User: The target is a luciferase domain-containing protein from Gemmatimonadota.

Target sequence: MTGAEREAFALRVMKEVRRWPGVQMRTHVNPLAEDPDDGIEFRLYGRQIGHVHHDCSVHVSLTRALKQTVIEQGLALPLVQAGSPAWVAFLPEIPEDAQRVIWLLRLNYVRLRRQRLSPDAAAASELLREHEGALGELTPSIATVLQRTQARAPRPLPPMT

Starting binder sequence: MELTPFEEQAVREFRKYLRAGDYGKAAELMDEYVEHIIKHADDDDADQHYQRLMDLFAYVRRQ

Structure prediction before any mutation:
């Protein structure tokens, strides 16, 4: 993409995702880079749902199961960096690829919103249904993995040895 | 934010290598801690531990 196309792509993604209830934007930081500020990240409930780098490469934080399914269906790439347990990558080639990026971020948004629902939260269901409708028809594999995602506190890790 | 002993050790070592300008050792440290998360965490927990660790490293880098 040209510089103008990269800007148009990033603006389309930011304009849509920033309006999703609960989403906050902030500078994405790569702690190992000489210039650590590299793009914009989107967060929900204090968790990052994904980020867009200055070169317009996109990373989305999923679960291990959802990552595997999305990659197997050709909807995203594995993140090259070793040790990324649940992250996928997308490399836009045209500004219209913003639609696929928004879809990936929405998949993750829906996942996290479902984790926060109580069984009797009827009012929150309308917002969630709107976003689920925007995902369109999911393949059975993605739909099944998405349904199995449940809210839970993370278990402590054993100490480093 | 209250840090676990795992996180306190990671932050202390990462800050040490950053102050020394040793980004190579900082990267090796990060890889070691991420490998530990992969080895010991279950499916959804792994990403939560990973993100918390990366947020801590980002915070240290910005100081």
């Amino acid at each position: 993409m040209t510089g103008a196309e990269r800007e148009a792509f990033a603006l389309r993604v930011m304009k849509e995702v920033r309006r999703w209830p609960g989403v906050q934007m902030r500078t994405h930081v790569n702690p190992l880079a000489e210039d650590p500020d590299d793009g914009i990240e989107f967060r929900l409930y204090g968790r990052q749902i994904g980020h867009v780098h200055h070169d317009c490469s996109v990373h989305v934080s999923l679960t291990r199961a959802l990552k595997q399914t999305v990659i197997e269906q050709g909807l995203a790439l594995p993140l090259v960096q070793a040790g990324s347990p649940a992250w996928v990558a997308f490399l836009p080639e045209i500004p219209e690829d913003a639609q696929r990026v928004i879809w990936l971020l929405r998949l993750n948004y829906v996942r996290l919103r479902r984790q926060r629902l109580s069984p009797d939260a009827a009012a929150a269901s309308e917002l969630l249904r709107e976003h689920e409708g925007a995902l369109g028809e999911l393949t059975p594999s993605i739909a099944t993995v998405l349904q199995r995602t449940q809210a839970r506190a993370p278990r402590p890790l054993p100490p480093m040895t | 934010m209250e840090l676990t002993p795992f996180e306190e050790q990671a932050v202390r070592e990462f800050r040490k290598y950053l102050r020394a300008g040793d980004y190579g050792k900082a990267a090796e440290l990060m890889d070691e801690y991420v490998e530990h998360i992969i080895k010991h965490a279950d499916d959804d927990d792994a990403d939560q531990h990973y993100q918390r660790l990366m947020d801590l490293f980002a915070y240290v880098r910005r100081q």

Advisor: All structures and outcomes here are computed, not measured.

User: Say we engineer F14V+R61M into the binder. Gain, loss, or no real change?

Advisor: A large predicted loss, so the start remains the baseline. Binder Phe14 rests against target Pro31 and Leu32, while Arg61, in helix 3, hydrogen-bonds to that loop's backbone at Pro31, Ala33 and Glu34. The variant has no reliable modelled placement. Valine is smaller and methionine cannot donate those bonds, so either could be responsible.

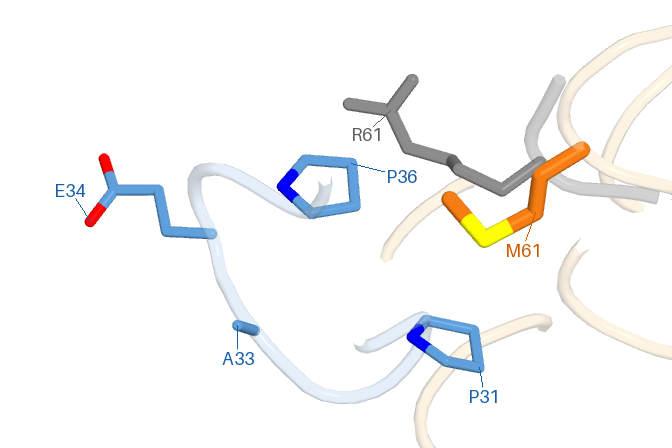
R61M near target Pro31, Ala33, Glu34 and Pro36, with the old side chain gray, the new one orange and target residues blue. Dashes in these pictures mark polar contacts in a single prediction; the text goes by what most predictions agree on, which may be fewer bonds.

User: Is D44V+Y50L likely to gain or lose affinity?

Advisor: It is predicted to lose affinity. Binder Tyr50 lies against target Pro85 and Trp87, and leucine keeps only Pro85. Position 44 merely grazes the target either way, but nearby binder Asp47 loses its bonds to target Arg47 and Ser61. The two mutations' effects cannot be separated.

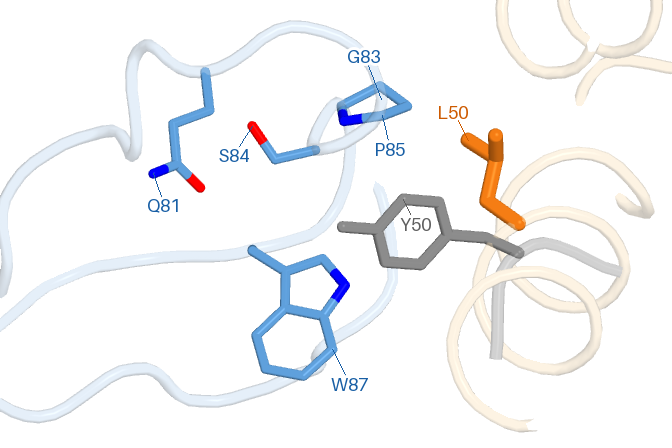
Y50L beside target Ser84, Pro85 and Trp87.

User: Would D47L+D55E outcompete the baseline?

Advisor: No, it is predicted to lose badly, with no dependable bound arrangement. Binder Asp47 forms a salt bridge with target Arg47 and hydrogen-bonds to Ser61 and Trp87, which a leucine side chain cannot do. Binder Asp55 pairs with target Arg43, and its lengthening may also contribute.

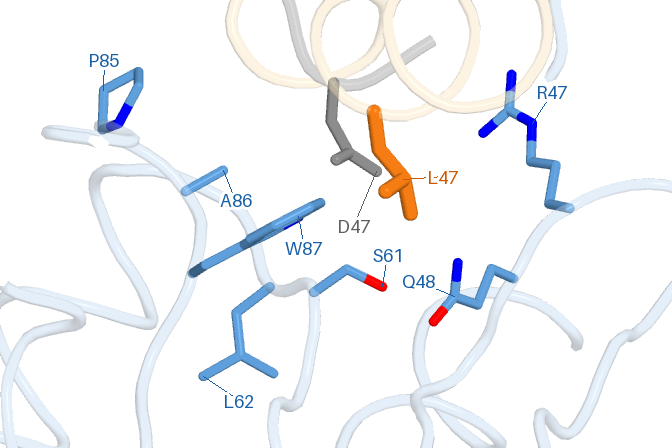
D47L among target Arg47, Ser61 and Trp87.

User: Does F6W strengthen the binder's hold?

Advisor: No, predicted binding stays roughly where it was, and the baseline keeps Phe6. In binder helix 1, either ring leans on Leu157 and Met160 in the target's tail, so the larger one seems to fit without adding anything.

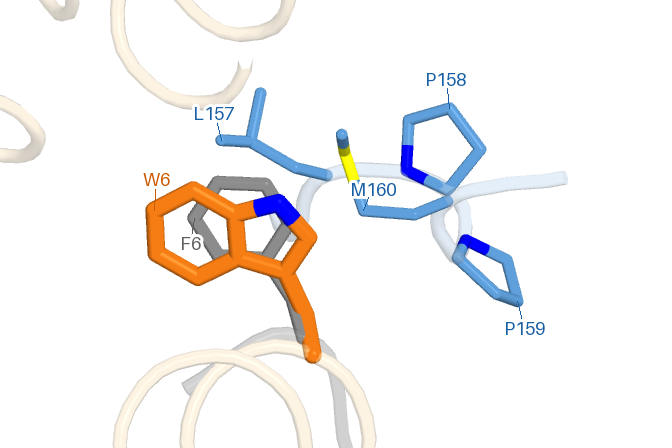
F6W beside target Leu157 and Met160.

User: Should I prioritize R61Y?

Advisor: No, predicted binding falls sharply. Tyrosine still touches target Pro31 but gives up the backbone hydrogen bonds, and binder Phe14 and Ala27 lose contacts with the same loop. Arginine's flexible reach and multiple donors probably suit the loop's carbonyls better than a rigid ring does.

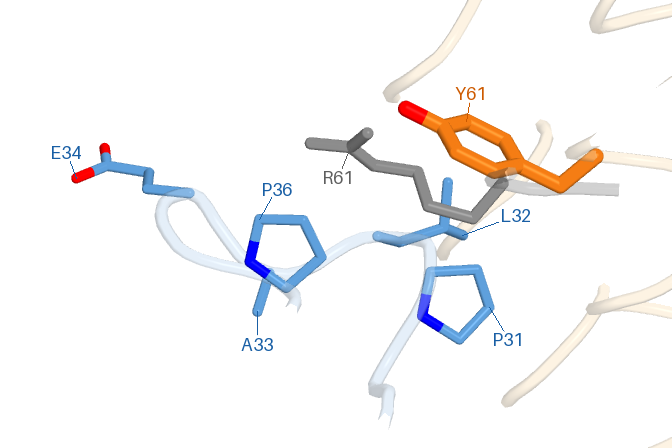
R61Y at the target loop containing Pro31, Ala33 and Glu34.

User: Would H49I bind less well than the baseline?

Advisor: No, it is predicted to bind better and becomes the baseline. In binder helix 3, isoleucine keeps histidine's contacts with target Pro154 and Leu157 but drops its hydrogen bond to the Arg155 backbone. A nonpolar side chain plausibly suits those neighbors better. Elsewhere, binder Gln9 gains a bond to target Met160's backbone, and binder Tyr23 meets target Ala33 and Glu34.

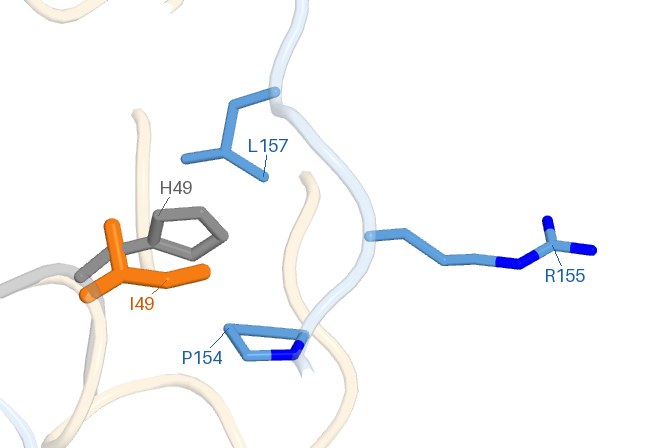
H49I beside target Pro154, Arg155 and Leu157.

User: Say we now introduce I49D. Gain, loss, or no real change?

Advisor: A large predicted loss. Aspartate keeps target Leu157 but loses Pro154, and those new contacts from binder Gln9 and Tyr23 disappear. Holding a charge against a nonpolar patch is probably costly, which fits the order here: isoleucine, histidine, then aspartate.

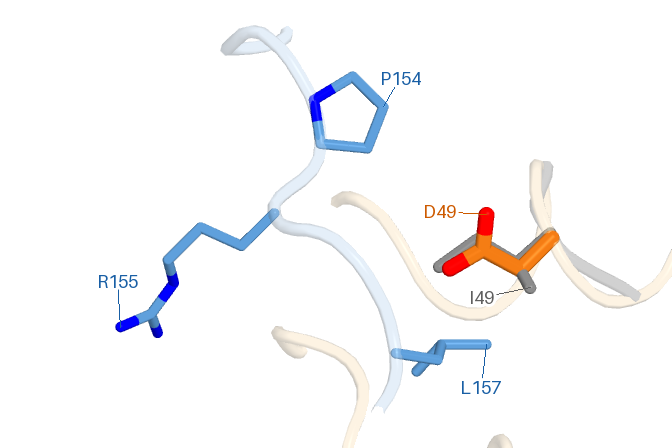
I49D near target Pro154, Arg155 and Leu157.

User: Is I37L likely to gain or lose affinity?

Advisor: The prediction is a loss. In binder helix 2, Ile37 contacts target Leu157, whereas leucine meets Met160, and binder Gln9 loses its hold on that methionine. Both side chains are equally large and nonpolar, so branching likely affects how the tail settles.

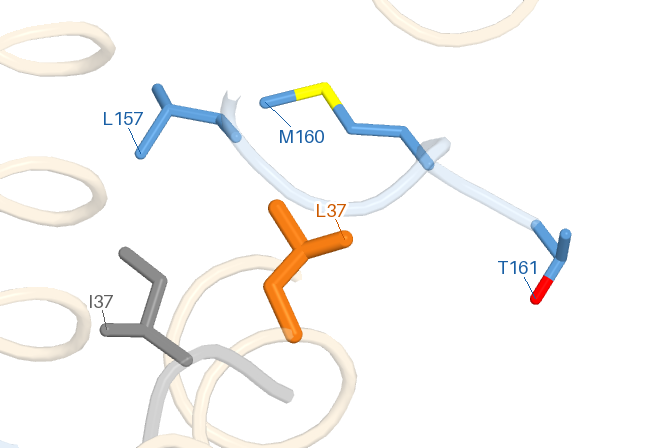
I37L near target Leu157 and Met160.

User: Would Q9L outcompete the baseline?

Advisor: No, it is expected to lose. Binder Gln9 sits against target Met160 and hydrogen-bonds to its backbone, while leucine hardly reaches it. Losing that polar link may be the cost.

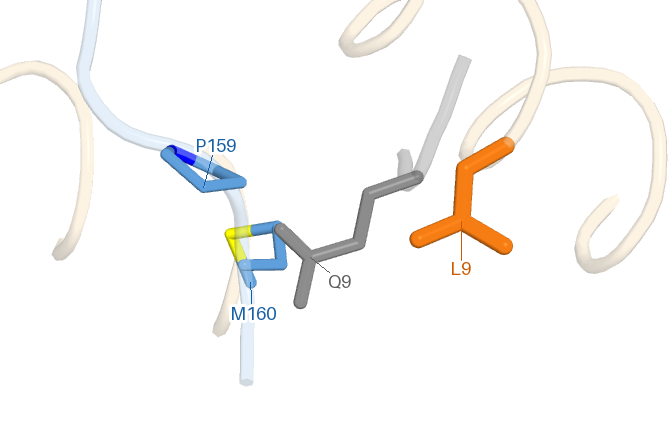
Q9L beside target Pro159 and Met160.

User: Does P5Y+V34Y strengthen the hold?

Advisor: No, predicted binding weakens. Binder Tyr34 keeps valine's contacts with target Gly83 and Pro85 and adds a hydrogen bond to the Gly83 backbone. However, Tyr5 loses proline's contact with target Pro159, and binder Tyr50 leaves target Pro85. An extra hydrogen bond need not improve the whole design.

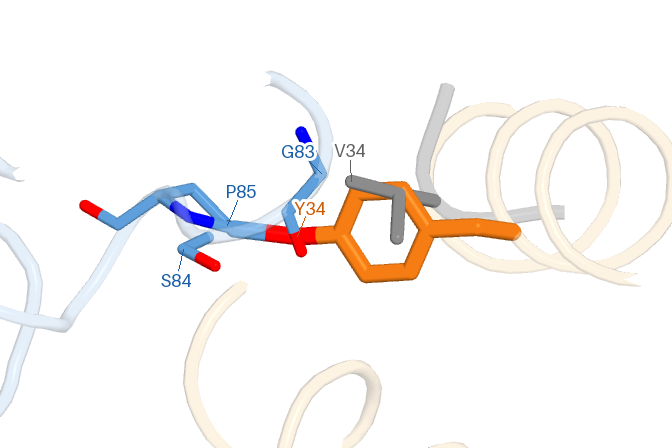
V34Y against target Gly83, Ser84 and Pro85.

User: Should I prioritize H36Y+D55E?

Advisor: No, predicted binding drops steeply. Binder Tyr36 keeps histidine's bond to the target Pro158 backbone but stops packing against that residue. Binder Glu55 adds a salt bridge with target Arg26 to the one with Arg43, yet comes near target Glu41. Repulsion there might matter, but neither mutation is tested alone.

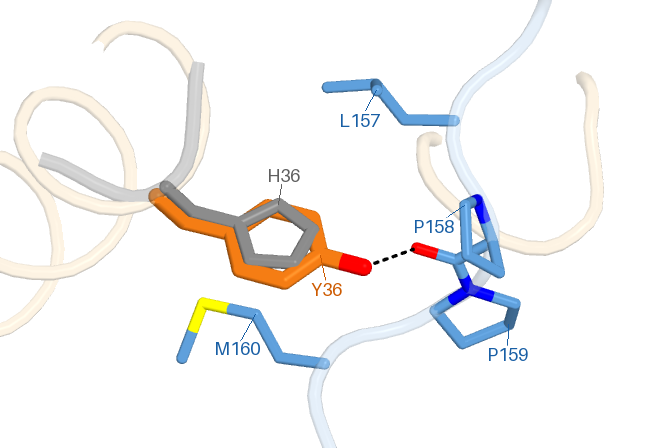
H36Y beside target Leu157, Pro158 and Met160.

User: Would A46Y bind less well than the baseline?

Advisor: Yes, much less well in the prediction. Binder Ala46 only brushes target Arg64 and Pro85. Tyrosine lies against Pro85 and Ala86 and bonds to the Gly83 backbone, but binder Tyr23 and His36 lose contacts elsewhere. Its bulk may shift the whole binder.

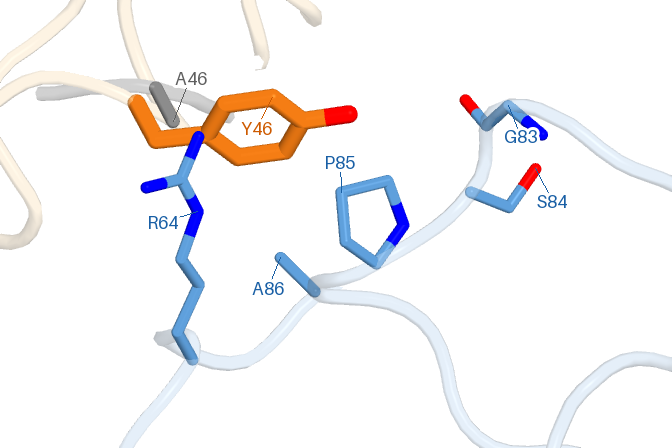
A46Y near target Gly83, Pro85 and Ala86.

User: Say we make D44F. Gain, loss, or no real change?

Advisor: A large predicted loss, with no trustworthy placement on the target. Binder Asp44, early in helix 3, simply rests against target Gln150, which explains little. A bulky, uncharged ring may be ill suited to this arginine-rich area.

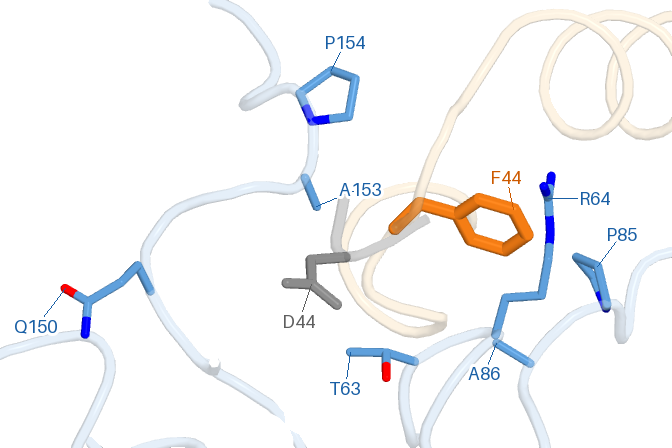
D44F near target Thr63, Arg64 and Gln150.

User: Is D44N likely to gain or lose affinity?

Advisor: It is predicted to lose a great deal. Asparagine hydrogen-bonds to target Arg148, while binder Tyr23 and His36 lose contacts. Since it is nearly aspartate's size, the missing negative charge is the likely cause, consistent with the valine and phenylalanine variants.

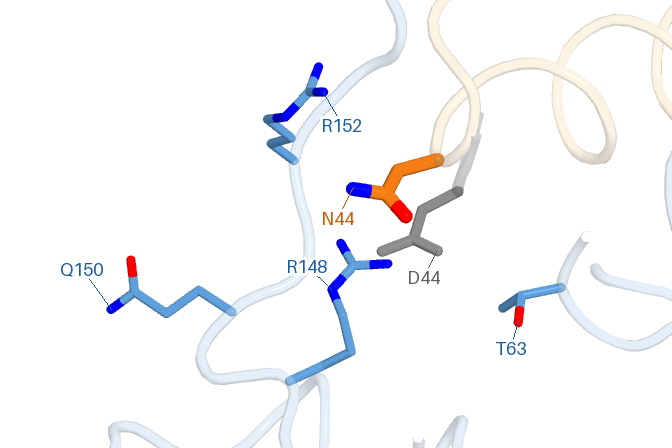
D44N near target Arg148, Gln150 and Arg152.

User: Would Q9E+E32D outcompete the baseline?

Advisor: No, it is predicted to lose. Binder Glu9 keeps the bond to target Met160's backbone and adds contacts with Pro159 and Thr161, while binder Asp32 meets Met160 more fully than glutamate does. Binder Tyr23, His36 and Met54 lose contacts, but the local gains leave this outcome unexplained.

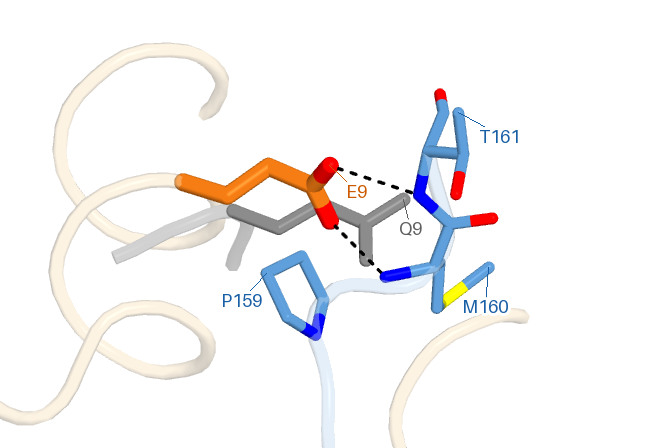
Q9E beside target Pro159, Met160 and Thr161.

User: Does I38L+D43Y strengthen the hold?

Advisor: No, predicted binding is far weaker. Binder Leu38 still touches target Pro85 but loses the main-chain hydrogen bond from position 38 to target Arg64. Binder Tyr43 stays against Arg64 without aspartate's bonds to the Arg64 and Ala65 backbone. Together they probably loosen the attachment to this target helix.

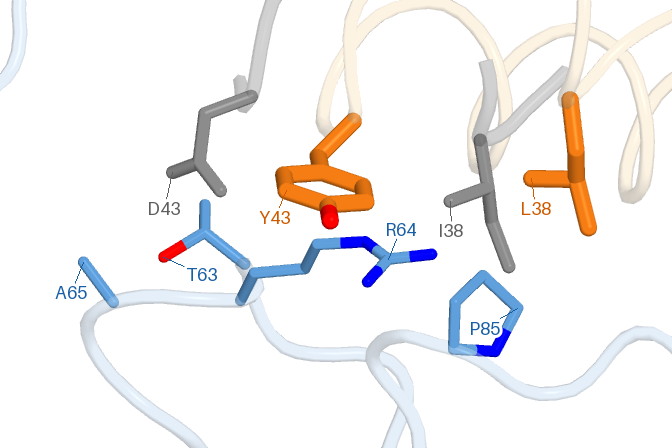
D43Y and I38L near target Arg64, Ala65 and Pro85.

User: Should I prioritize F6W+H36Q?

Advisor: Yes, predicted binding rises, and this becomes the baseline. Binder Trp6 meets target Met160 where phenylalanine meets Leu157. Binder Gln36 gives up histidine's hold on target Leu157 and Pro158 and only skims Met160. Binder Gln9 also lets go, but Ile37 now reaches target Met160 and His40 bonds to target Pro159's backbone, suggesting the tail settles differently. F6W alone is neutral on the earlier baseline, so the gain may come from H36Q or the combination.

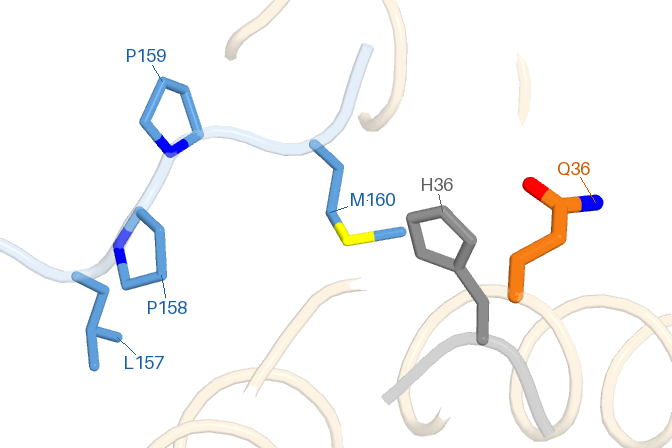
H36Q beside target Leu157, Pro158, Pro159 and Met160.

User: Would D45S+F57W bind less well than the baseline?

Advisor: Yes, it is predicted to bind far less well. Binder Asp45 pairs with target Arg155 and touches Leu157 and Pro158, while serine touches only Pro154. Binder Trp57 adds target Leu32 to its Pro31 contact, but binder Phe14 and Tyr23 lose Leu32. Lost charge and crowding are both plausible causes.

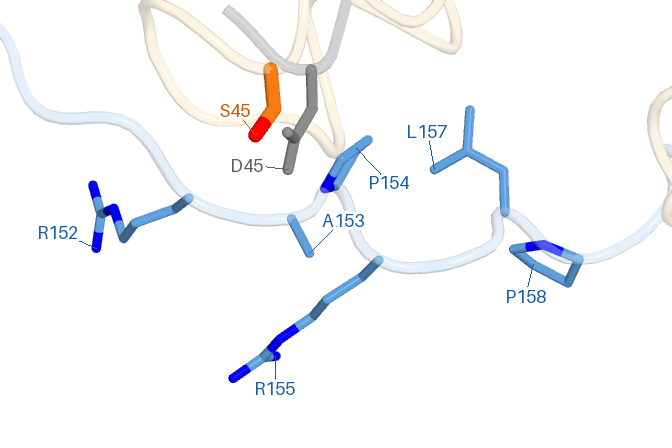
D45S near target Pro154, Arg155, Leu157 and Pro158.

User: Say we introduce Y23M+R61G. Gain, loss, or no real change?

Advisor: A large predicted loss. Binder Tyr23 spans target Leu32, Ala33 and Glu34, and methionine keeps only Leu32. Glycine at binder position 61 removes arginine's hydrogen bonds to the same loop. That fits the other Arg61 replacements, though Y23M may share the blame.

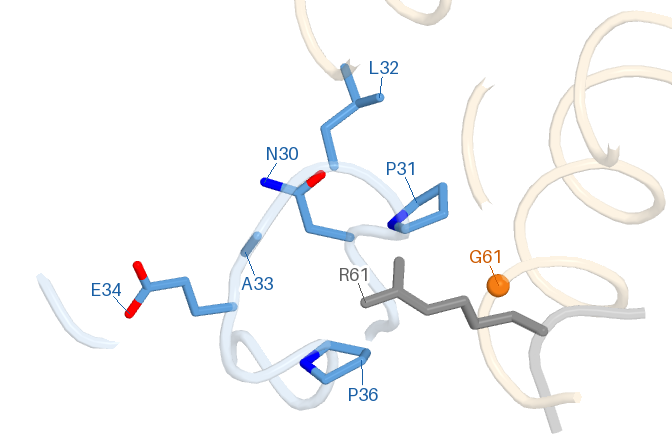
R61G at the target loop containing Pro31, Ala33, Glu34 and Pro36.

User: Which design comes out best, and what does this target want?

Advisor: The best carries F6W+H36Q+H49I. It is predicted to bind far better than the start, with a confidently modelled interface.

Final binder sequence: MELTPWEEQAVREFRKYLRAGDYGKAAELMDEYVEQIIKHADDDDADQIYQRLMDLFAYVRRQ

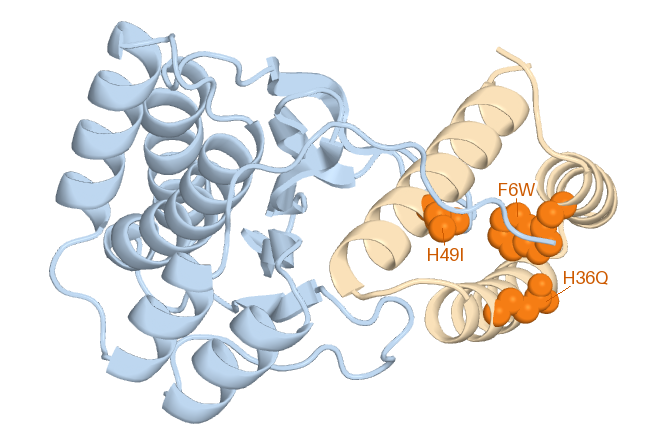
The final complex, with the target pale blue, the binder pale orange and side chains that differ from the start as orange spheres.

At the target loop from Pro31 to Pro36, the predictions favor binder Arg61 for backbone hydrogen bonds, surrounded by the rings of Phe14, Tyr23 and Phe57. The rings are changed only in paired mutations, so their individual importance is less certain.

Along helix 3, they favor aspartates facing the target's arginines. In the final model, binder Asp44 pairs with target Arg47, Arg111 and Arg152, binder Asp45 with target Arg155, binder Asp47 with target Arg47, and binder Asp55 with target Arg43. Binder Asp43 bonds to target Arg64's backbone. The evidence is most direct for Asp44.

At the target's tail, around Leu157 and Met160, they favor nonpolar packing from binder Ile49 and Ile37, with Trp6 and Gln36 taken together and His40 bonding to the backbone.

They disfavor replacing binder Arg61, neutralizing those aspartates, putting aspartate at 49 or adding a bulky ring at 46. New local contacts often come with losses elsewhere, so the predictions favor changes that let the binder hold the loop, the arginines and the tail at once.